# Substitutions in a minibinder against a Thermoproteus histone deacetylase superfamily protein

The target is a histone deacetylase superfamily protein from Thermoproteus.

Target sequence: MGYDSGRGGLLNAVAYLAKRLGAAVVALDAHFPWGTWELHLRLGFPLLAIYSGAEGPQPGKLARRSDKVVAVPLPPGASDRSVEAALALAERLKRPLVLEVGLDLYRLEPLGHFFATTAAYHAAGRLIAGGGYVVLDCASAASIPALKALLAGADGGPNPLPEGRIEEGPAVRREVDRAIRKAVERIDKIK

Starting binder: DEFRFRSRFSKEVLEAFLKFFVDSGYPIEADDDEYVIKINSNVAVFFFEDDDDFSLVIRVRKNRS

Structure prediction before any mutation:
Amino acid sequence: MGYDSGRGGLLNAVAYLAKRLGAAVVALDAHFPWGTWELHLRLGFPLLAIYSGAEGPQPGKLARRSDKVVAVPLPPGASDRSVEAALALAERLKRPLVLEVGLDLYRLEPLGHFFATTAAYHAAGRLIAGGGYVVLDCASAASIPALKALLAGADGGPNPLPEGRIEEGPAVRREVDRAIRKAVERIDKIK
Amino acid sequence: DEFRFRSRFSKEVLEAFLKFFVDSGYPIEADDDEYVIKINSNVAVFFFEDDDDFSLVIRVRKNRS
């Protein structure tokens, strides 16, 4: 395992930066950030986790262990609309932000089931345009366009590689809308 | 402080990312286990190399206006 999943030590860069800076953490990754989650339980930094609902934990199970976590599980087929809506929840979190980002929701990622374009990663980068950190925890050479967009967003500039958006089916939209409504209710309880 | 990260980046992916930055005209500063690319005065990219793995961190400074 080449990323910080399953490790909970003080060497986790996301958790360390969050604690040191008094930051909130936003995780965007198809794989739920289990290592960061373990440290969240100990250190108490706010956590917004956006991940694959097909493989990741149910939000209710996380909520029973912590009142500072907000979970947005995304179904297969989720694309820019859903990712952007989930990222927008970060506007309700304290600053600065530390982002834990995997490029594995990108449409060209091998074996993926998401259709995020450079627009989604540009939006993620924009979250720290006023200051903050991104820790990249997975990528492939196919995801270089997403990296470019992420950097451009962080720099406060336009998306240098705009792509055609991929439409979500109605079942995906309904499932994500429900998840977002629940997340909005919960995020108002985070300091 | 010194951080150790594990990521899914292979040397092949690192080389592709570094080539992207070089081709984009950004000089790469190397020092032992670290590569630093200064995008501008506010944005820097750090690559940390450890054996067969590496980590990538993007830092954006707060504006001083």

Every structure and binding outcome here is a computed prediction, and none is measured.

## F5D and V43I

The binder receives two substitutions, F5D and V43I, and predicted binding improves on the starting design. In a binder loop, F5 rests against target A13, whereas D5 lies against target L10 and hydrogen-bonds to its backbone. On the binder's third strand, the longer I43 keeps valine's contact with target D155 and adds A154. Binder I58 and V60 lose touch with target L150 and A154, respectively.

Either substitution could account for the gain. This mutant becomes the baseline, the design to which the next substitutions are added and compared.

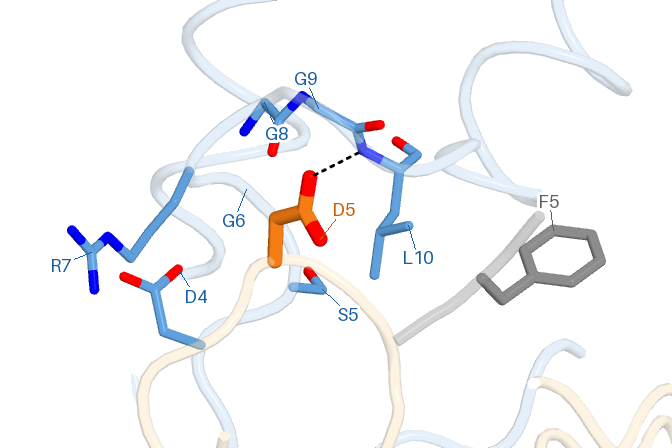
F5D near target R7 to L10, with the old side chain in gray (overlaid on the new pose), the new one in orange and target residues in blue. Each close-up shows one of several predicted models, with close polar atoms joined by dashes; some don't hold up in repeat predictions, and the text doesn't count them.

## R61Y

According to the model, R61Y probably impairs recognition of the target. The binder's loop arginine only grazes target G130 and G131, and tyrosine grazes G131 alone. Elsewhere, binder R59 gains a hydrogen bond to target Y133, while binder F17 loses contact with target L136. These small changes do not clearly explain the decline, and R61 stays.

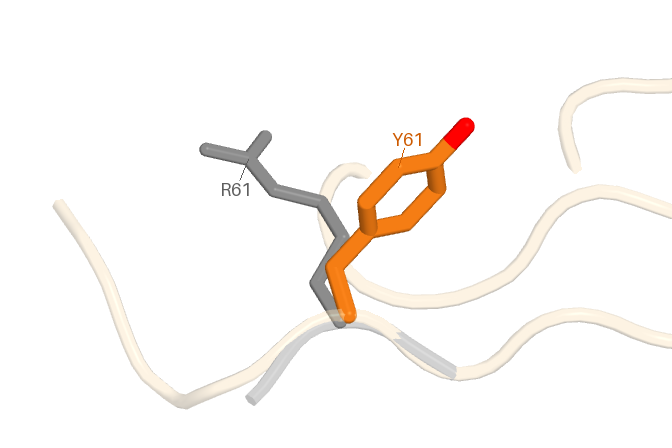
R61Y, with no target residue near enough to be drawn.

## V13T and F20M

The predicted outcome of V13T with F20M is a gain in binding. Both sit in the binder's helix. T13 keeps valine's contact with target S140 and adds A139, and its hydroxyl may suit this partly polar loop. M20 retains phenylalanine's contacts with target I144 and K148 and also reaches L147, perhaps because a flexible chain fits between helical side chains better than a rigid ring. Their shares cannot be separated, and both join the baseline.

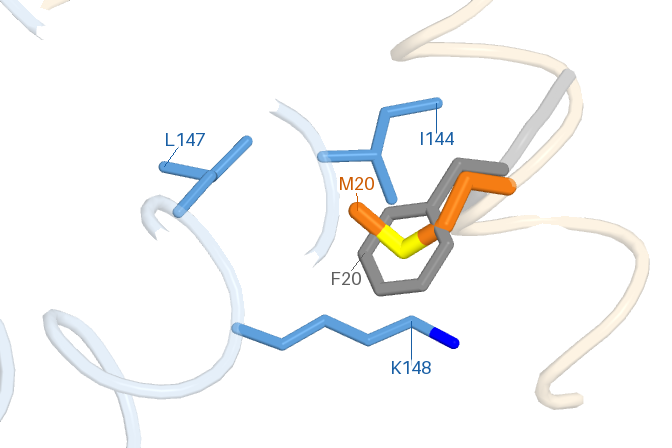
F20M beside target I144, L147 and K148.

## L56M, V57I and R59E

It would seem that L56M, V57I and R59E leave predicted affinity higher. All lie on the binder's fourth strand, which pairs with a target strand. M56 preserves the backbone hydrogen bond and side-chain contact with target L136 and extends to L147. I57, like valine, only skims the target strand, though it also brushes target A13. E59 lies against target Y133 as arginine does, and adds a hydrogen bond to it.

Binder A16 and I58 pick up target A141 and L150, respectively, while binder N63 loses a hydrogen bond to target A129. Fuller packing may contribute, but no substitution is isolated. All three are carried forward.

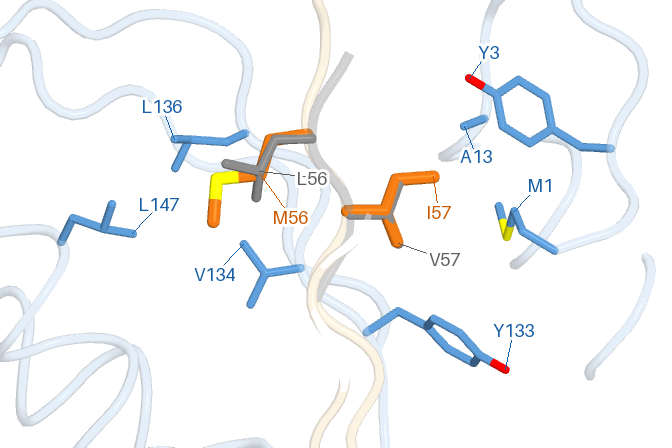
L56M and V57I among target residues including A13, Y133, V134, L136 and L147.

## S7L, I57V and E59I

For the mutant with S7L, I57V and E59I, the verdict is an impaired binder in prediction. Binder loop position 7 hardly reaches target D137 as either serine or leucine. V57 gives up light touches with target A13 and Y133, and I59 stays against Y133 but cannot hydrogen-bond through its side chain.

The binder also moves, with its D1 forming a salt bridge to target R7 and its I58 leaving target L150. The cause cannot be assigned, and the baseline stands.

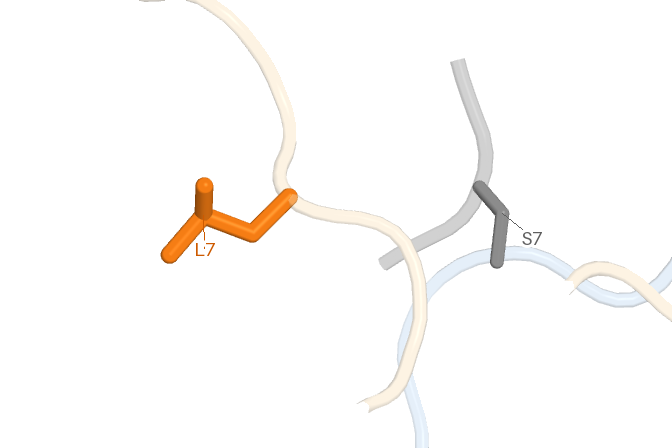
S7L, with the old binder overlaid on the new pose and no target residue within drawing range.

## R4P

The binder bearing R4P is predicted to engage the target about as tightly as the baseline does. Its loop arginine has no lasting partner on the target, and proline only brushes target W34 and G35. With little lost or gained, the position appears tolerant. R4P is not adopted.

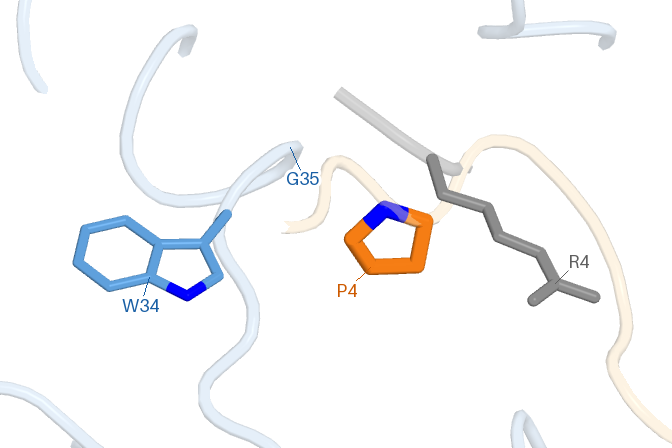
R4P near target W34 and G35.

## D1P and R6G

The binder receives D1P and R6G, and predicted binding shows no real change. Position 1 stays clear of the target either way. Binder R6 grazes target R7, while glycine lightly touches target N12, E100 and D137. Binder F9 loses its packing against target L136 and A139 at no evident net cost, hinting that this ring is dispensable. Neither substitution is kept.

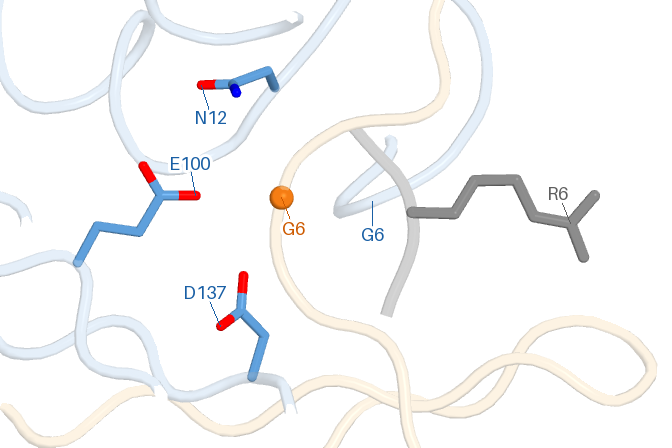
R6G near target G6, N12, E100 and D137, with the old binder overlaid on the new pose.

## D51N and E59M

According to the model, D51N with E59M probably leaves recognition intact. Neutral N51, in a binder loop, loses aspartate's salt bridge with target R7. M59 still lies against target Y133 but drops the hydrogen bond, and the binder settles differently. Neither polar interaction seems essential, so the missing Y133 bond is unlikely to explain the earlier E59I mutant by itself. The baseline is unchanged.

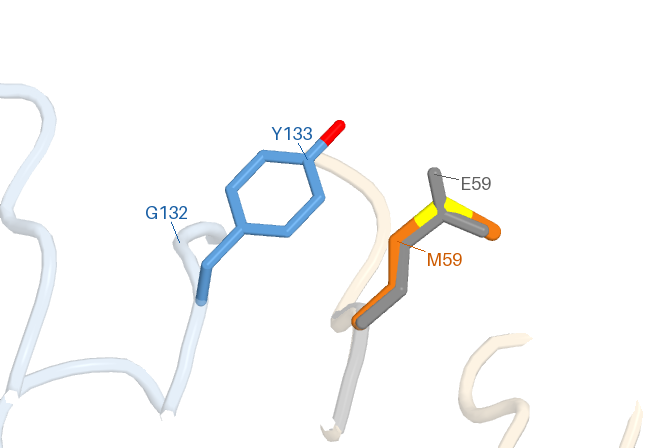
E59M beside target G132 and Y133.

## F9I

The predicted outcome of F9I is a gain in binding. In the binder's loop, phenylalanine presses against target L136 and A139, whereas isoleucine only skims these and D137. The binder repositions, and its I58 loses contact with target L150. Meanwhile binder S7 hydrogen-bonds to target E100 and rests against D137, and binder R8 forms a backbone hydrogen bond to D137.

The smaller side chain plausibly lets the loop settle against these acidic residues, so a residue can help through its neighbors while touching less itself. F9I enters the baseline.

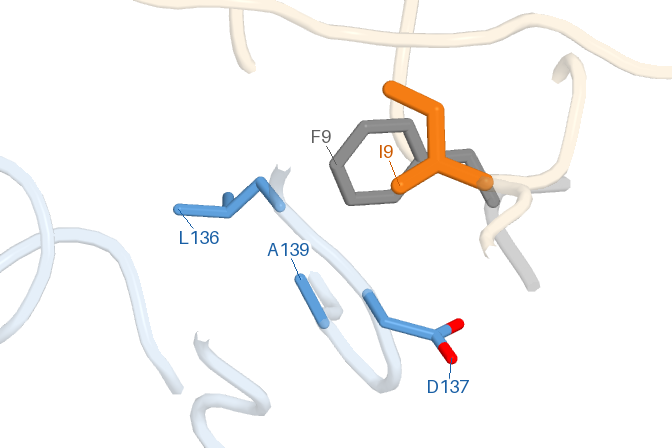
F9I beside target L136, D137 and A139.

## R4P, M20S and M56V

It would seem that R4P, M20S and M56V leave predicted affinity far lower. Binder position 4 remains out of contact. S20 keeps target I144 and hydrogen-bonds to K148 but cannot reach L147. V56 keeps its backbone pairing and contact with target L136, yet also loses L147.

The binder shifts and its R8 loses the bond to target D137, although its F21 and V45 now meet target L147 and L151, respectively. Since R4P was neutral earlier, shortening the methionines at a hydrophobic patch is the likelier cause. The mutant is dropped.

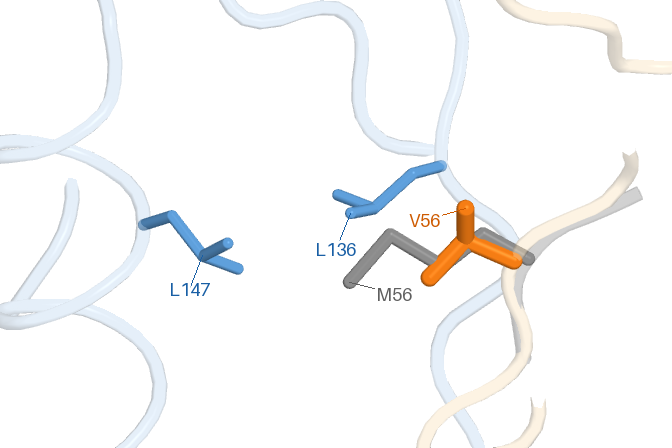
M56V with target L136 and L147.

## R6G and K62P

For the mutant with R6G and K62P, the verdict is an equivalent binder in prediction. Binder R6 brushes target L10, L11, N12 and D137, and glycine keeps all but L10. At binder loop position 62, lysine and proline alike skim target G130 and G131. Both positions appear peripheral, and the baseline is retained.

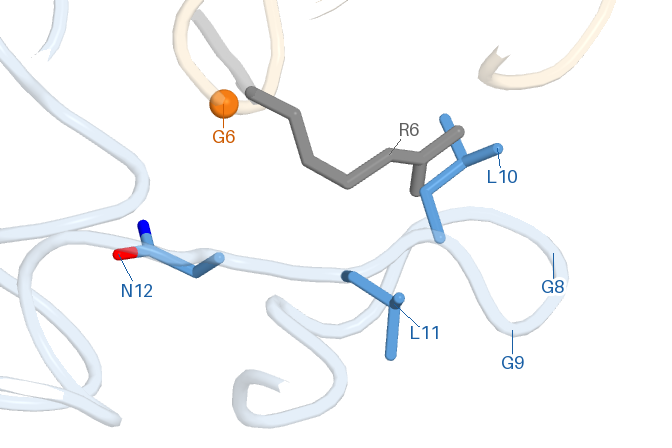
R6G beside the target loop from G8 to N12.

## R6G and M56V

The binder bearing R6G and M56V is predicted to engage the target less tightly than the baseline does. Binder G6 now grazes only target N12. V56 again holds target L136 but falls short of L147. Binder I9 gains contact with target D137, while binder R8 loses its backbone bond to that residue. R6G has been tolerated in other pairings, so suspicion falls on the short valine. Neither substitution is kept.

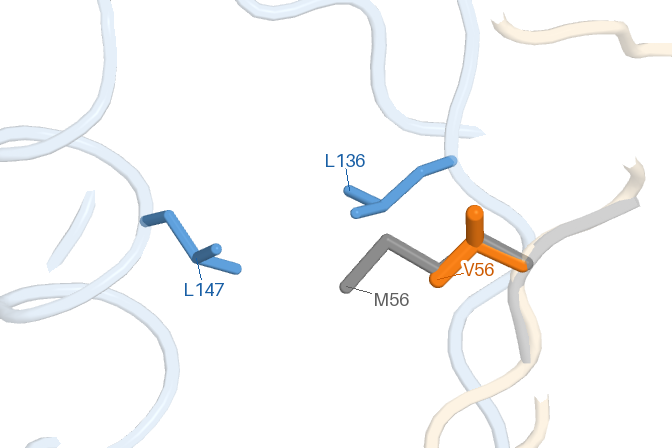
M56V shown with target L136 and L147.

## R6G

The binder receives R6G alone, and predicted binding is essentially unchanged. Arginine's faint contacts with target L10, L11, N12 and D137 again shrink to N12. Because this costs nothing detectable, the preceding decline most likely comes from M56V, supporting the value of a side chain long enough to reach target L147. The baseline keeps R6.

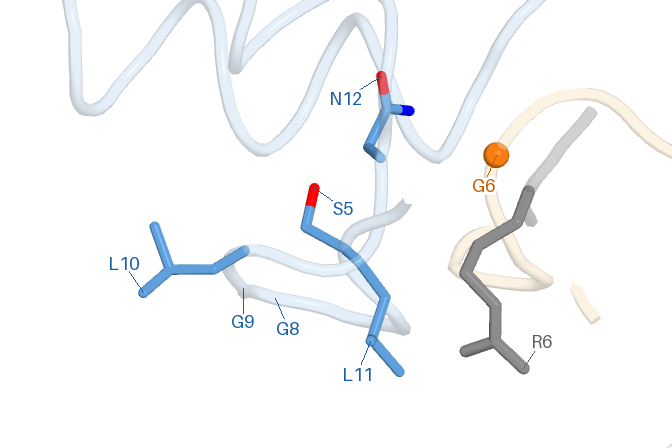
R6G near target S5 and G8 to N12.

## F3Y and F46M

According to the model, F3Y with F46M probably leaves recognition intact. Binder loop residue F3 lies against target L11, N12 and L39, whereas tyrosine meets W34 instead. On the binder's third strand, M46 loses phenylalanine's contact with target M1. Binder R6 gains contact with target L11, and binder S7 hydrogen-bonds to target D137, which may offset the losses. The baseline stays.

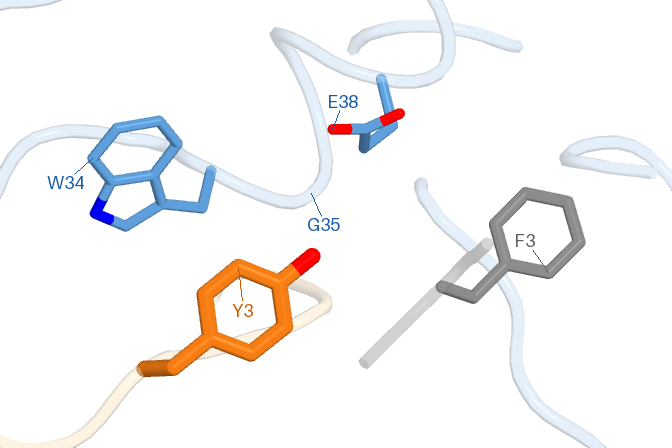
F3Y near target W34, G35 and E38, with the old binder overlaid on the new pose.

## D5F and I57F

The predicted outcome of D5F with I57F is a loss of binding. In this baseline, binder D5 only brushes target N12, W34 and G35, while phenylalanine presses on G35 and E100. Binder F57 lies firmly against target L17, Y133 and V135, where isoleucine makes only light contact with the surface.

Binder F3 and F17 also gain contacts, but hydrogen bonds disappear between binder S7 and target E100, binder T13 and the target A139 backbone, and binder E59 and target Y133. One or both rings may disturb the surrounding fit, so more contact need not help. The mutant is set aside.

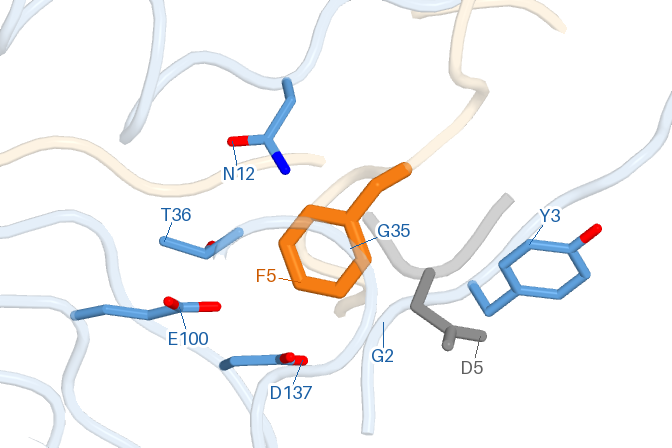
D5F among target residues including N12, G35, E100 and D137.

## S7R and T13S

It would seem that S7R and T13S leave predicted affinity much lower. Binder S7 hydrogen-bonds to target E100 and rests against D137. Arginine, despite its complementary charge, merely grazes D137. Binder S13 keeps target S140 but loses threonine's packing and hydrogen bond with A139.

The binder moves, its R8 losing the bond to target D137 and its M20 leaving target I144, though its F17 gains target S140. Arginine may be too bulky, or threonine's methyl group may steady the helix against the target. The pair cannot distinguish these explanations, and neither substitution is kept.

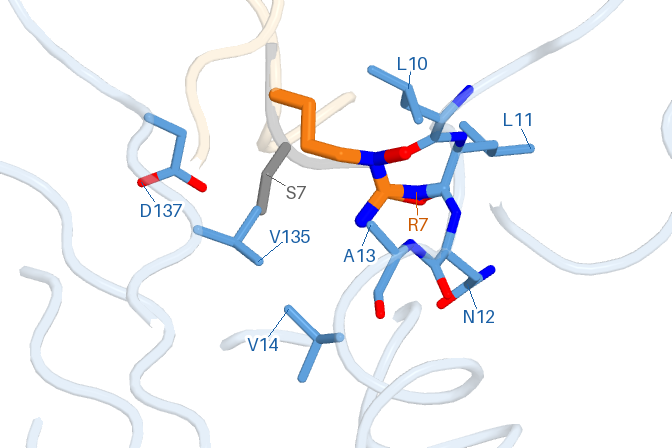
S7R near target L10 to V14, V135 and D137.

## R8Y and V60L

For the mutant with R8Y and V60L, the verdict is a severely impaired binder in prediction. Binder Y8 only skims target D137, without the backbone hydrogen bond seen with R8. On the fourth strand, L60 keeps valine's backbone pairing with target G132 and its contacts with I128 and G131, adding A129 and G130. Binder F17 gains target S140.

The lost loop bond is a plausible cause, although leucine also favors strands less than valine does. Neither is tested alone, and the baseline stands.

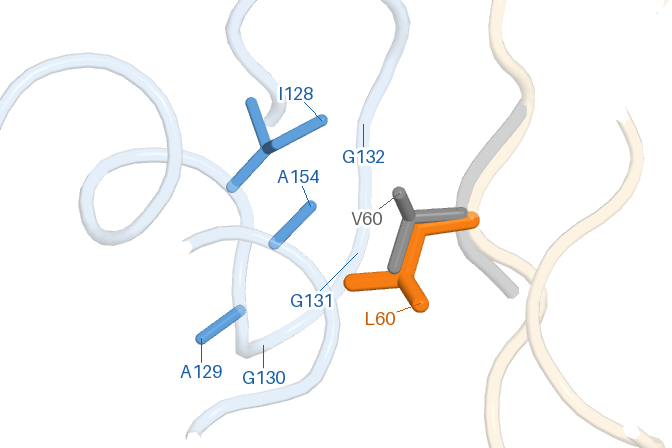
V60L beside target I128 to G132 and A154.

## The best design and what this target favors

The best design is the baseline established by F9I. It carries F5D, F9I, V13T, F20M, V43I, L56M, V57I and R59E, and is predicted to bind far better than the starting design, with a confidently modelled interface.

Best design: DEFRDRSRISKETLEAFLKMFVDSGYPIEADDDEYVIKINSNIAVFFFEDDDDFSMIIEVRKNRS

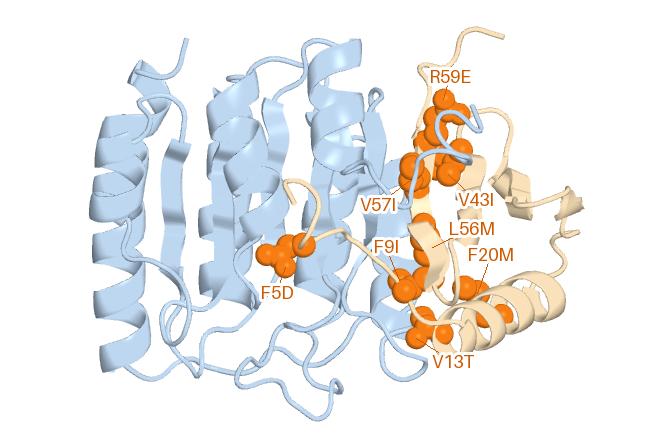
The whole complex, with the target in pale blue, the binder in pale orange and side chains that differ from the start as orange spheres.

The predictions favor a binder strand that pairs with the target's, with backbone hydrogen bonds from binder positions 56, 58 and 60 to target L136, V134 and G132. Beside it, the target helix bearing I144, L147 and L151 suits hydrophobic side chains. Binder F17, M20, F21, M56 and I58 cover this patch, and the evidence for a long side chain is clearest at position 56. Binder N40 and I43 meet target D155 farther along the helix.

Around target E100, D137 and A139, the predictions favor a close polar fit: serine at binder position 7, a backbone bond from R8, isoleucine in place of phenylalanine at 9, and threonine at 13. Binder positions 1, 4, 6, 51 and 62 appear tolerant, and position 59 seems to accept methionine as well as glutamate against target Y133.

The predictions argue against shortening binder M56 or placing tyrosine at 61. With less certainty, because these substitutions come in combinations, they also disfavor serine at 13 or 20, aromatic rings at 5, 8 or 57, larger residues at 7, and leucine at 60. Every mutant that loses the backbone bond between binder R8 and target D137 has weaker predicted binding, so added contact is a poor trade if it unseats that loop.